Shaping a nanobody against ribosomal protein uL22

An exposed leucine on a helix lay at the heart of this binding site, with other nonpolar side chains beside it and polar ones around the rim. The target was uL22, a protein of the bacterial large ribosomal subunit.

Target sequence: MPTEAKAIARNVKVTPRKVRLVIDLVRGLEVKQALSILGNVNRSASKPVIKVIKSAVANAVNNFGMDEDTLYIDEIYANDGLKMKRYMPRAKGSASGLVKRSSNITVVVKMK

Starting nanobody: EVQLVESGGGLVQAGGSLRLSCVASGILVSEYFLAWYRQPPGNERDWVATIYGSILAYADSVKGRFTVSRDNAKNTLYLQMNSLEPEDTATYYCWDKRTNIWGQGTLVTVSS

Modelled complex:
């Protein structure tokens, strides 16, 4: 019987640095507590992190029959997502701000 | 060898104010993930507030009434509680996420 469930959000339009600030708040916490805290964090990265956690919980509950009240965040991390840039040739007076970095966010939840 | 010691609890009338202190040793309050929790009589421990770097987050039930602050020179975390209600009656704990160390708690009783 599986004891963990995972979800990945790919190419989220927030930088990994911004995401890591938010996920540090909740790494290792019970899922209910993590979602409560994140719901009260006024940062752009909080919404995508909430969404990925909820996806991992849904996988745990729906696919493996785990009890949501027993779940905690075992692993959570962000890596670079798809990169659209190579080098940035300067167009006349307009090159800056054309590249958006993205994040791949991974969440693993386990039963306590 | 991390220690957290809460103080400042007591009996207060509804509408009143109290300031709780959490004196830390073995960690620096300026750099660590610290939180206030409370346990109402006969109930489970509920999250109240978190401070981590520049992030401050409060539970909905205390927003606008409670304020977390810190004094780095005294290595102390504060919880300023205003407009207290009888539902705020609880033992208040401070907690360090990294070490999973709790203080011993300080009792707050709000009378009507």
């Amino acid at each position: 019987m599986p004891t963990e469930a995972k979800a990945i959000a790919r190419n989220v339009k927030v930088t990994p640095r911004k995401v890591r600030l938010v996920i540090d708040l909740v790494r290792g916490l019970e899922v209910k507590q993590a979602l409560s805290i994140l719901g009260n964090v006024n940062r752009s990265a909080s919404k995508p992190v909430i969404k990925v956690i909820k996806s991992a919980v849904a996988n745990a509950v729906n696919n493996f029959g785990m009890d949501e009240d027993t779940l905690y965040i075992d692993e959570i991390y962000a890596n670079d997502g798809l990169k659209m840039k190579r080098y940035m040739p300067r167009a006349k007076g307009s090159a800056s701000g054309l590249v958006k970095r993205s994040s791949n966010i991974t969440v693993v939840v386990k039963m306590k | 060898e991390v220690q957290l010691v809460e103080s400042g609890g007591g009996l207060v009338q509804a509408g009143g104010s109290l300031r709780l202190s959490c004196v830390a040793s073995g960690i620096l309050v300026s750099e660590y993930f610290l939180a206030w929790y409370r346990q109402p009589p006969g109930n489970e421990r509920d999250w109240v507030a978190t401070i981590y770097g520049s992030i401050l987050a409060y539970a909905d039930s205390v927003k606008g009434r409670f304020t977390v602050s810190r004094d780095n020179a005294k290595n102390t975390l504060y919880l300023q509680m205003n407009s207290l209600e009888p539902e705020d009656t609880a033992t208040y704990y401070c907690w360090d996420k990294r070490t999973n160390i709790w203080g011993q708690g300080t009792l707050v009783t709000v009378s009507s």

Every structure and every effect on binding here came from calculation, not experiment. Residues were numbered straight along each chain, without an antibody scheme.

In the starting model, that leucine, target L25, touched nanobody F33 in CDR1, Y52 and I55 in CDR2, and K97 in CDR3. Each mutant was made from the working design, the best nanobody so far, and its mutations were kept only if it ranked higher.

The first mutation was K97S. The lysine hydrogen-bonded to the backbone of target D24 and R27 and lay against L25 and L29. Predicted binding was reduced. No reliable pose emerged, but serine was probably too short to reach those partners.

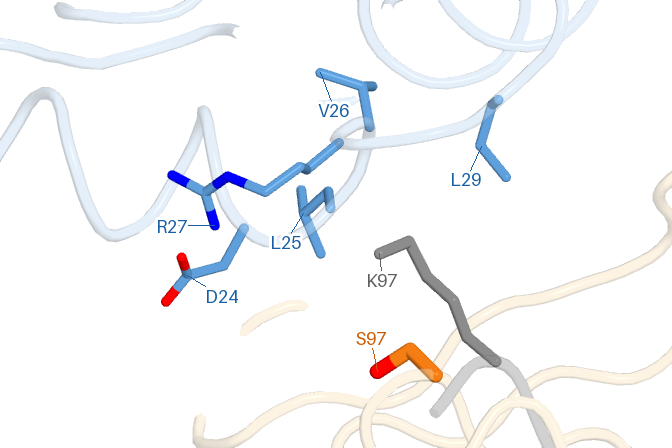
K97S near target D24, L25, R27 and L29, with the old side chain gray, the new one orange and target residues blue. Each close-up shows one of several predicted models, with close polar atoms joined by dashes; only those that persist from model to model count as bonds in the text.

I55F+K97Y replaced the same lysine along with the isoleucine resting on target L21 and L25. This mutant ranked far lower and could not be placed with confidence. Either ring may have fitted poorly where a slimmer chain had been.

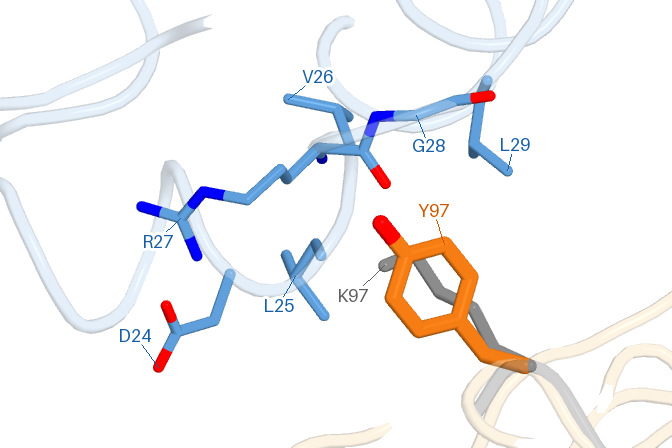
K97Y laid onto the earlier pose, near target D24, L25, R27 and L29.

I55L+Y58Q rearranged the side chain on those two target leucines and replaced a CDR2 tyrosine that grazed target N40. It came out behind in the prediction, with an uncertain pose. Isoleucine's branching may have mattered, although Y58Q could also have been responsible.

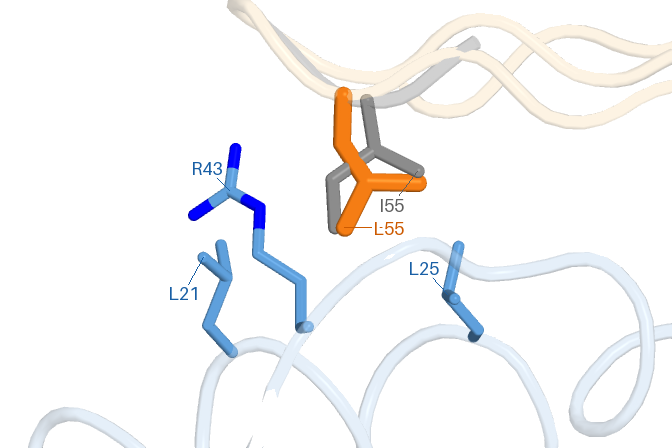
I55L near target L21, L25 and R43.

Next, A57L enlarged a CDR2 alanine that sat against target N40. It was predicted to destabilize the complex greatly. There was no dependable pose to inspect, but a lack of room seemed a likely cause.

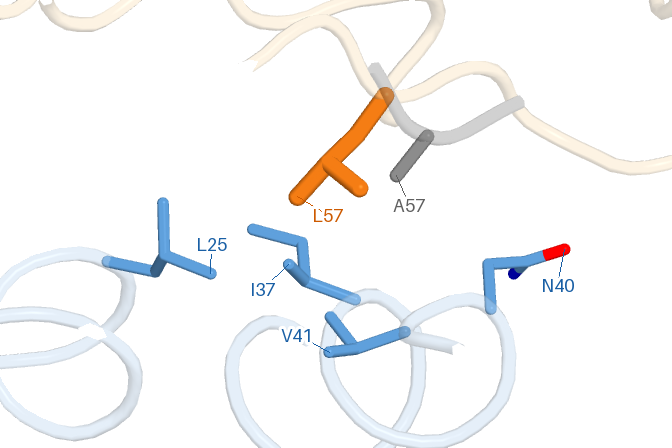
A57L near target L25, I37, N40 and V41.

Y52W replaced the tyrosine that hydrogen-bonded to target D24 and leaned on D24 and L25. The mutant was predicted to bind worse, and its contacts were unresolved. Tryptophan, larger and without the hydroxyl, perhaps could not serve both partners at once.

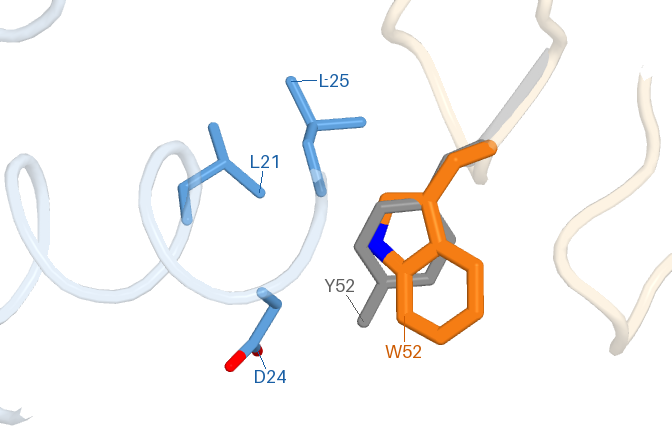
Y52W near target L21, D24 and L25.

Further along CDR2, S54Y changed a serine that hydrogen-bonded to target R43. It ranked lower. The pose was unclear, though the rigid ring may have been awkward beside the arginine.

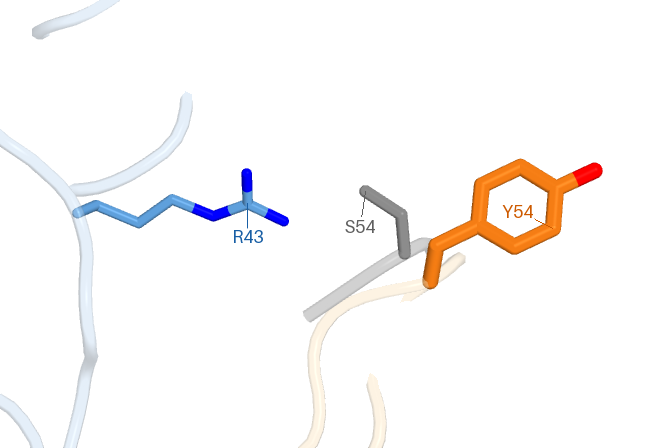
S54Y beside target R43.

S54D+A57N altered both that serine on target R43 and the alanine on target N40. Predicted binding was sharply reduced, and no convincing pose remained. An aspartate might have paired with the arginine, but crowding at position 57, as suspected with leucine, could have outweighed any gain.

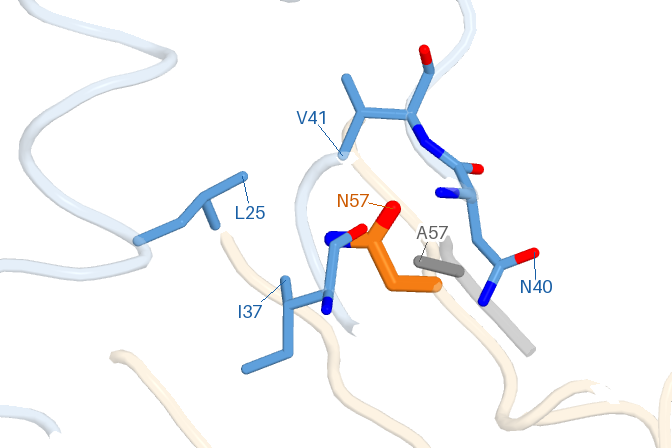
A57N near target L25, I37, N40 and V41.

Over in CDR1, S30R replaced a serine with no lasting target contact. The mutant came out ahead in the prediction and became the working design. The arginine found no stable partner either, so contacts did not explain the gain.

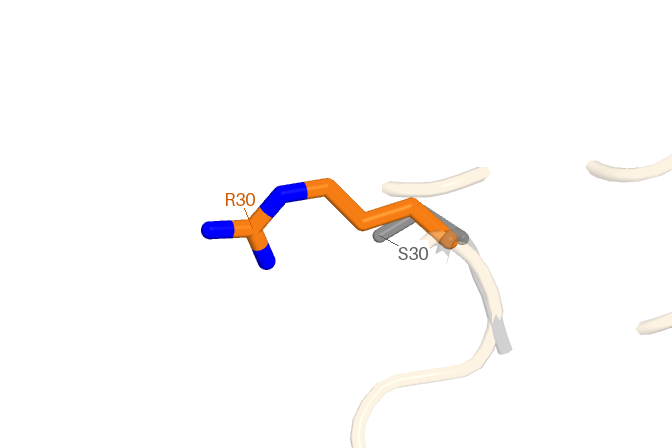
S30R, with no target residue close enough to draw.

F33L exchanged a ring that now touched target D24 as well as L25. Predicted binding improved, and the mutation was kept. The new leucine met only L25, and perhaps suited that aliphatic surface better than the broad ring had.

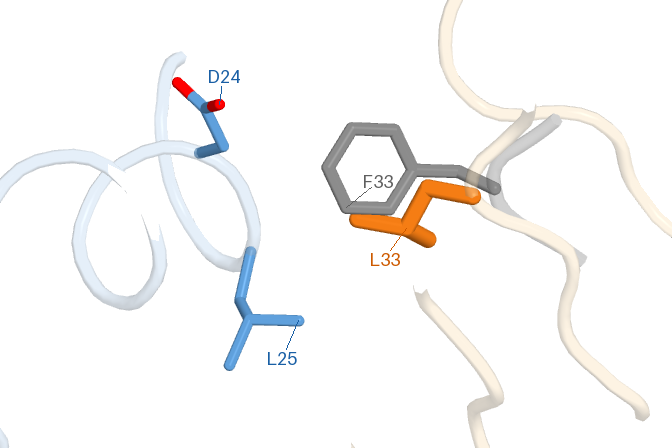
F33L near target D24 and L25.

I55N put an amide in place of the isoleucine, by then lying against target L21, L25 and R43. This mutant was predicted to bind far worse. The nanobody shifted, bringing N55 onto target N40. Nanobody W47 moved from target I37 to Q33, nanobody T50 met I37, and the backbone of nanobody L56 hydrogen-bonded to N40. Meanwhile nanobody Y52 lost its hold on target D24. A polar group apparently suited the leucine patch poorly, and the new contacts did not compensate.

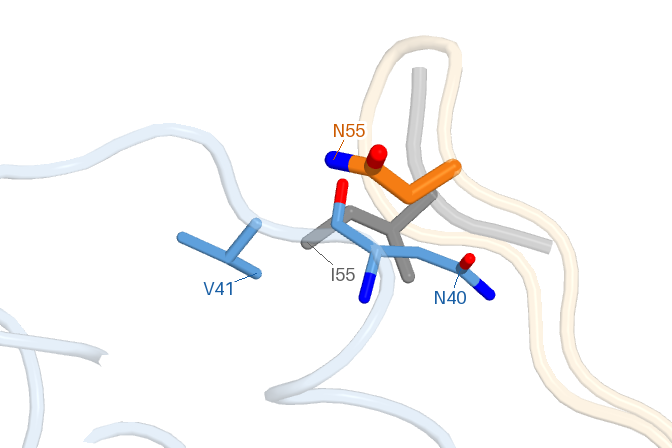
I55N near target N40 and V41, with the old binder laid onto the new pose.

Y52N+K97W replaced the tyrosine on target D24 and L25 together with the lysine, which at this stage touched target L25, V26 and L29 and bonded to the R27 backbone. It came out far behind in the prediction, without a trustworthy pose. Giving up two side chains that combined packing with hydrogen bonding was the likely cost.

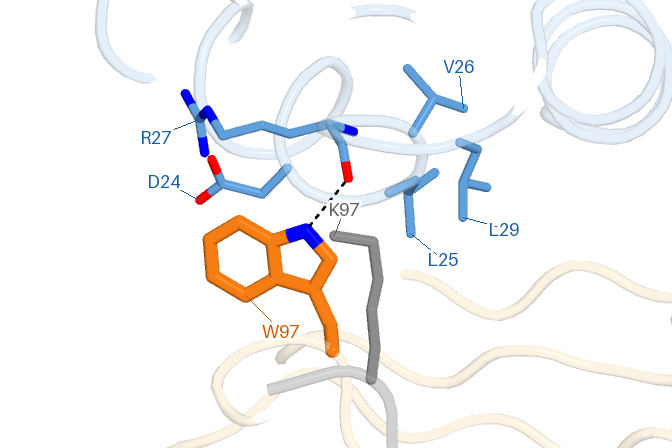
K97W near target D24, L25, V26, R27 and L29.

T50V changed a CDR2 threonine that only brushed target L25. It was predicted to stabilize the complex and joined the working design. The valine lightly touched target L25 and I37, while framework W47 gained packing and a hydrogen bond with target S36. Trading a hydroxyl for a methyl at nearly constant size probably suited these nonpolar neighbors.

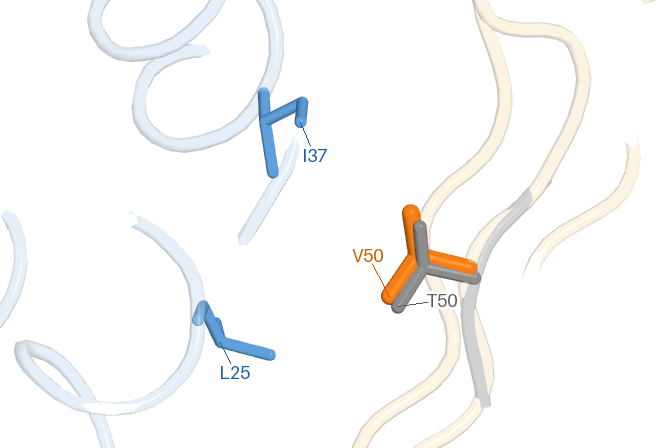
T50V near target L25 and I37.

L28I+E31D made two conservative changes at CDR1 positions that did not consistently reach the target. Predicted binding was essentially unchanged, so neither was kept. The new residues made no lasting contact either, which probably accounted for that.

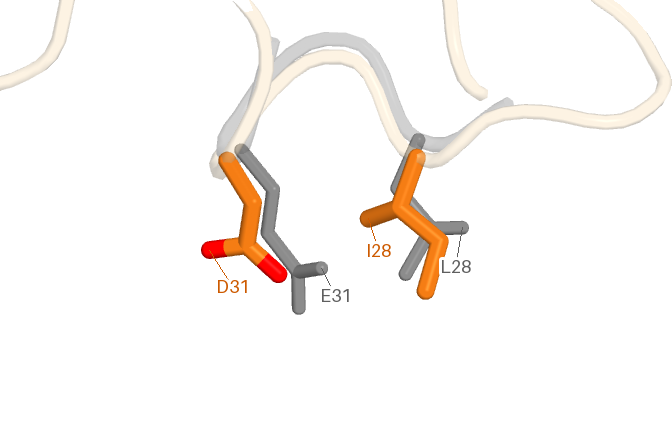
L28I+E31D, with no target residue close enough to draw.

I55A+Y58W shortened the isoleucine, now touching target L21, L25, V41 and R43, and enlarged the tyrosine at the edge of target N40. The mutant ranked far lower, and its placement was uncertain. Alanine probably left the nonpolar patch uncovered, though the tryptophan may have contributed.

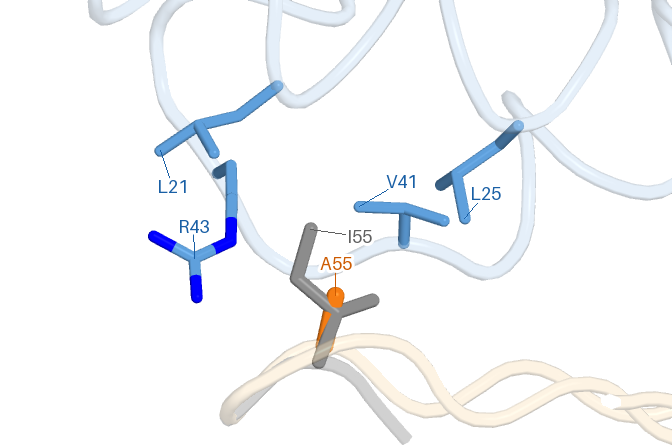
I55A near target L21, L25, V41 and R43.

In CDR3, T99S trimmed a threonine that had no regular partner on the target. It came out about level in the prediction and was set aside. Serine had no partner either, so the missing methyl apparently mattered little.

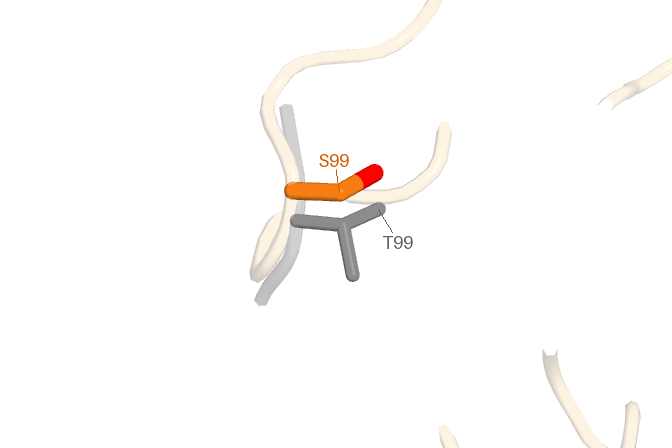
T99S, with no target residue close enough to draw.

S54R+Y58I replaced the serine, now bonded to target R43 through both backbone and side chain, and the tyrosine skimming target N40. The mutant ranked about the same, and the working design stood. R54 kept the backbone bond, I58 still skimmed N40, and nanobody V50 settled against target I37. The serine's side-chain bond thus seemed dispensable, unless other changes had offset its loss.

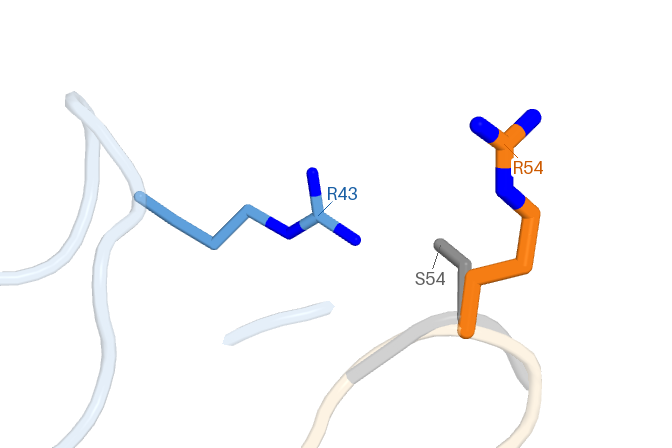
S54R beside target R43.

L28I+Y32R changed two CDR1 residues without persistent target contacts. The pair was predicted to bind better and was carried forward. Neither new residue engaged the target steadily, and nanobody K97 lost its contact with target V26, so the interface offered no explanation. L28I had appeared earlier in a neutral pair, which hinted at Y32R without isolating it.

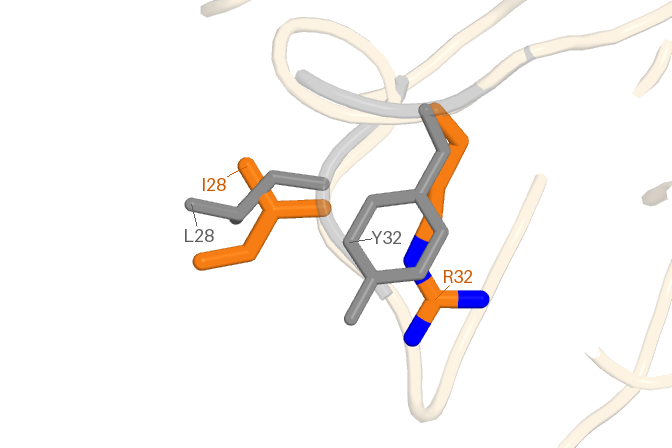
L28I+Y32R, with no target residue close enough to draw.

That mutant was the best overall, carrying L28I+S30R+Y32R+F33L+T50V. It ranked far higher than the starting nanobody, and its interface was predicted with confidence.

Final nanobody: EVQLVESGGGLVQAGGSLRLSCVASGIIVRERLLAWYRQPPGNERDWVAVIYGSILAYADSVKGRFTVSRDNAKNTLYLQMNSLEPEDTATYYCWDKRTNIWGQGTLVTVSS

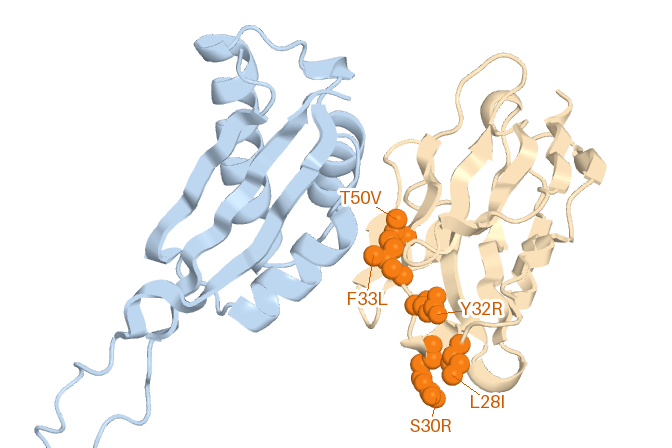
The final complex, with the target pale blue, the nanobody pale orange and side chains that differ from the start as orange spheres.

So what did this target want from a binder? The predictions favored closely fitted aliphatic side chains around target L25: isoleucine at nanobody position 55, which also reached target L21, V41 and R43, leucine at 33 and valine at 50. Beside them, they favored residues that both packed and hydrogen-bonded, with Y52 on target D24 and K97 reaching across target L25 and L29 to the backbone of D24 and R27.

At the rim, the favored model had a small alanine at 57 against target N40 and a backbone bond from position 54 to target R43. Framework Y37, W47 and K63 bonded to target Q33, S36 and N40, respectively, but were never varied. Designs with arginines in CDR1 also fared well, for reasons the contacts did not reveal.

The predictions argued against a polar residue at 55, a short one at 97, more bulk at 57, tryptophan at 52 and tyrosine at 54. Every mutant that altered Y52, I55, A57 or K97 ranked lower, though many carried a second mutation. The predicted gains came from leaving those four in place and adjusting the residues around them.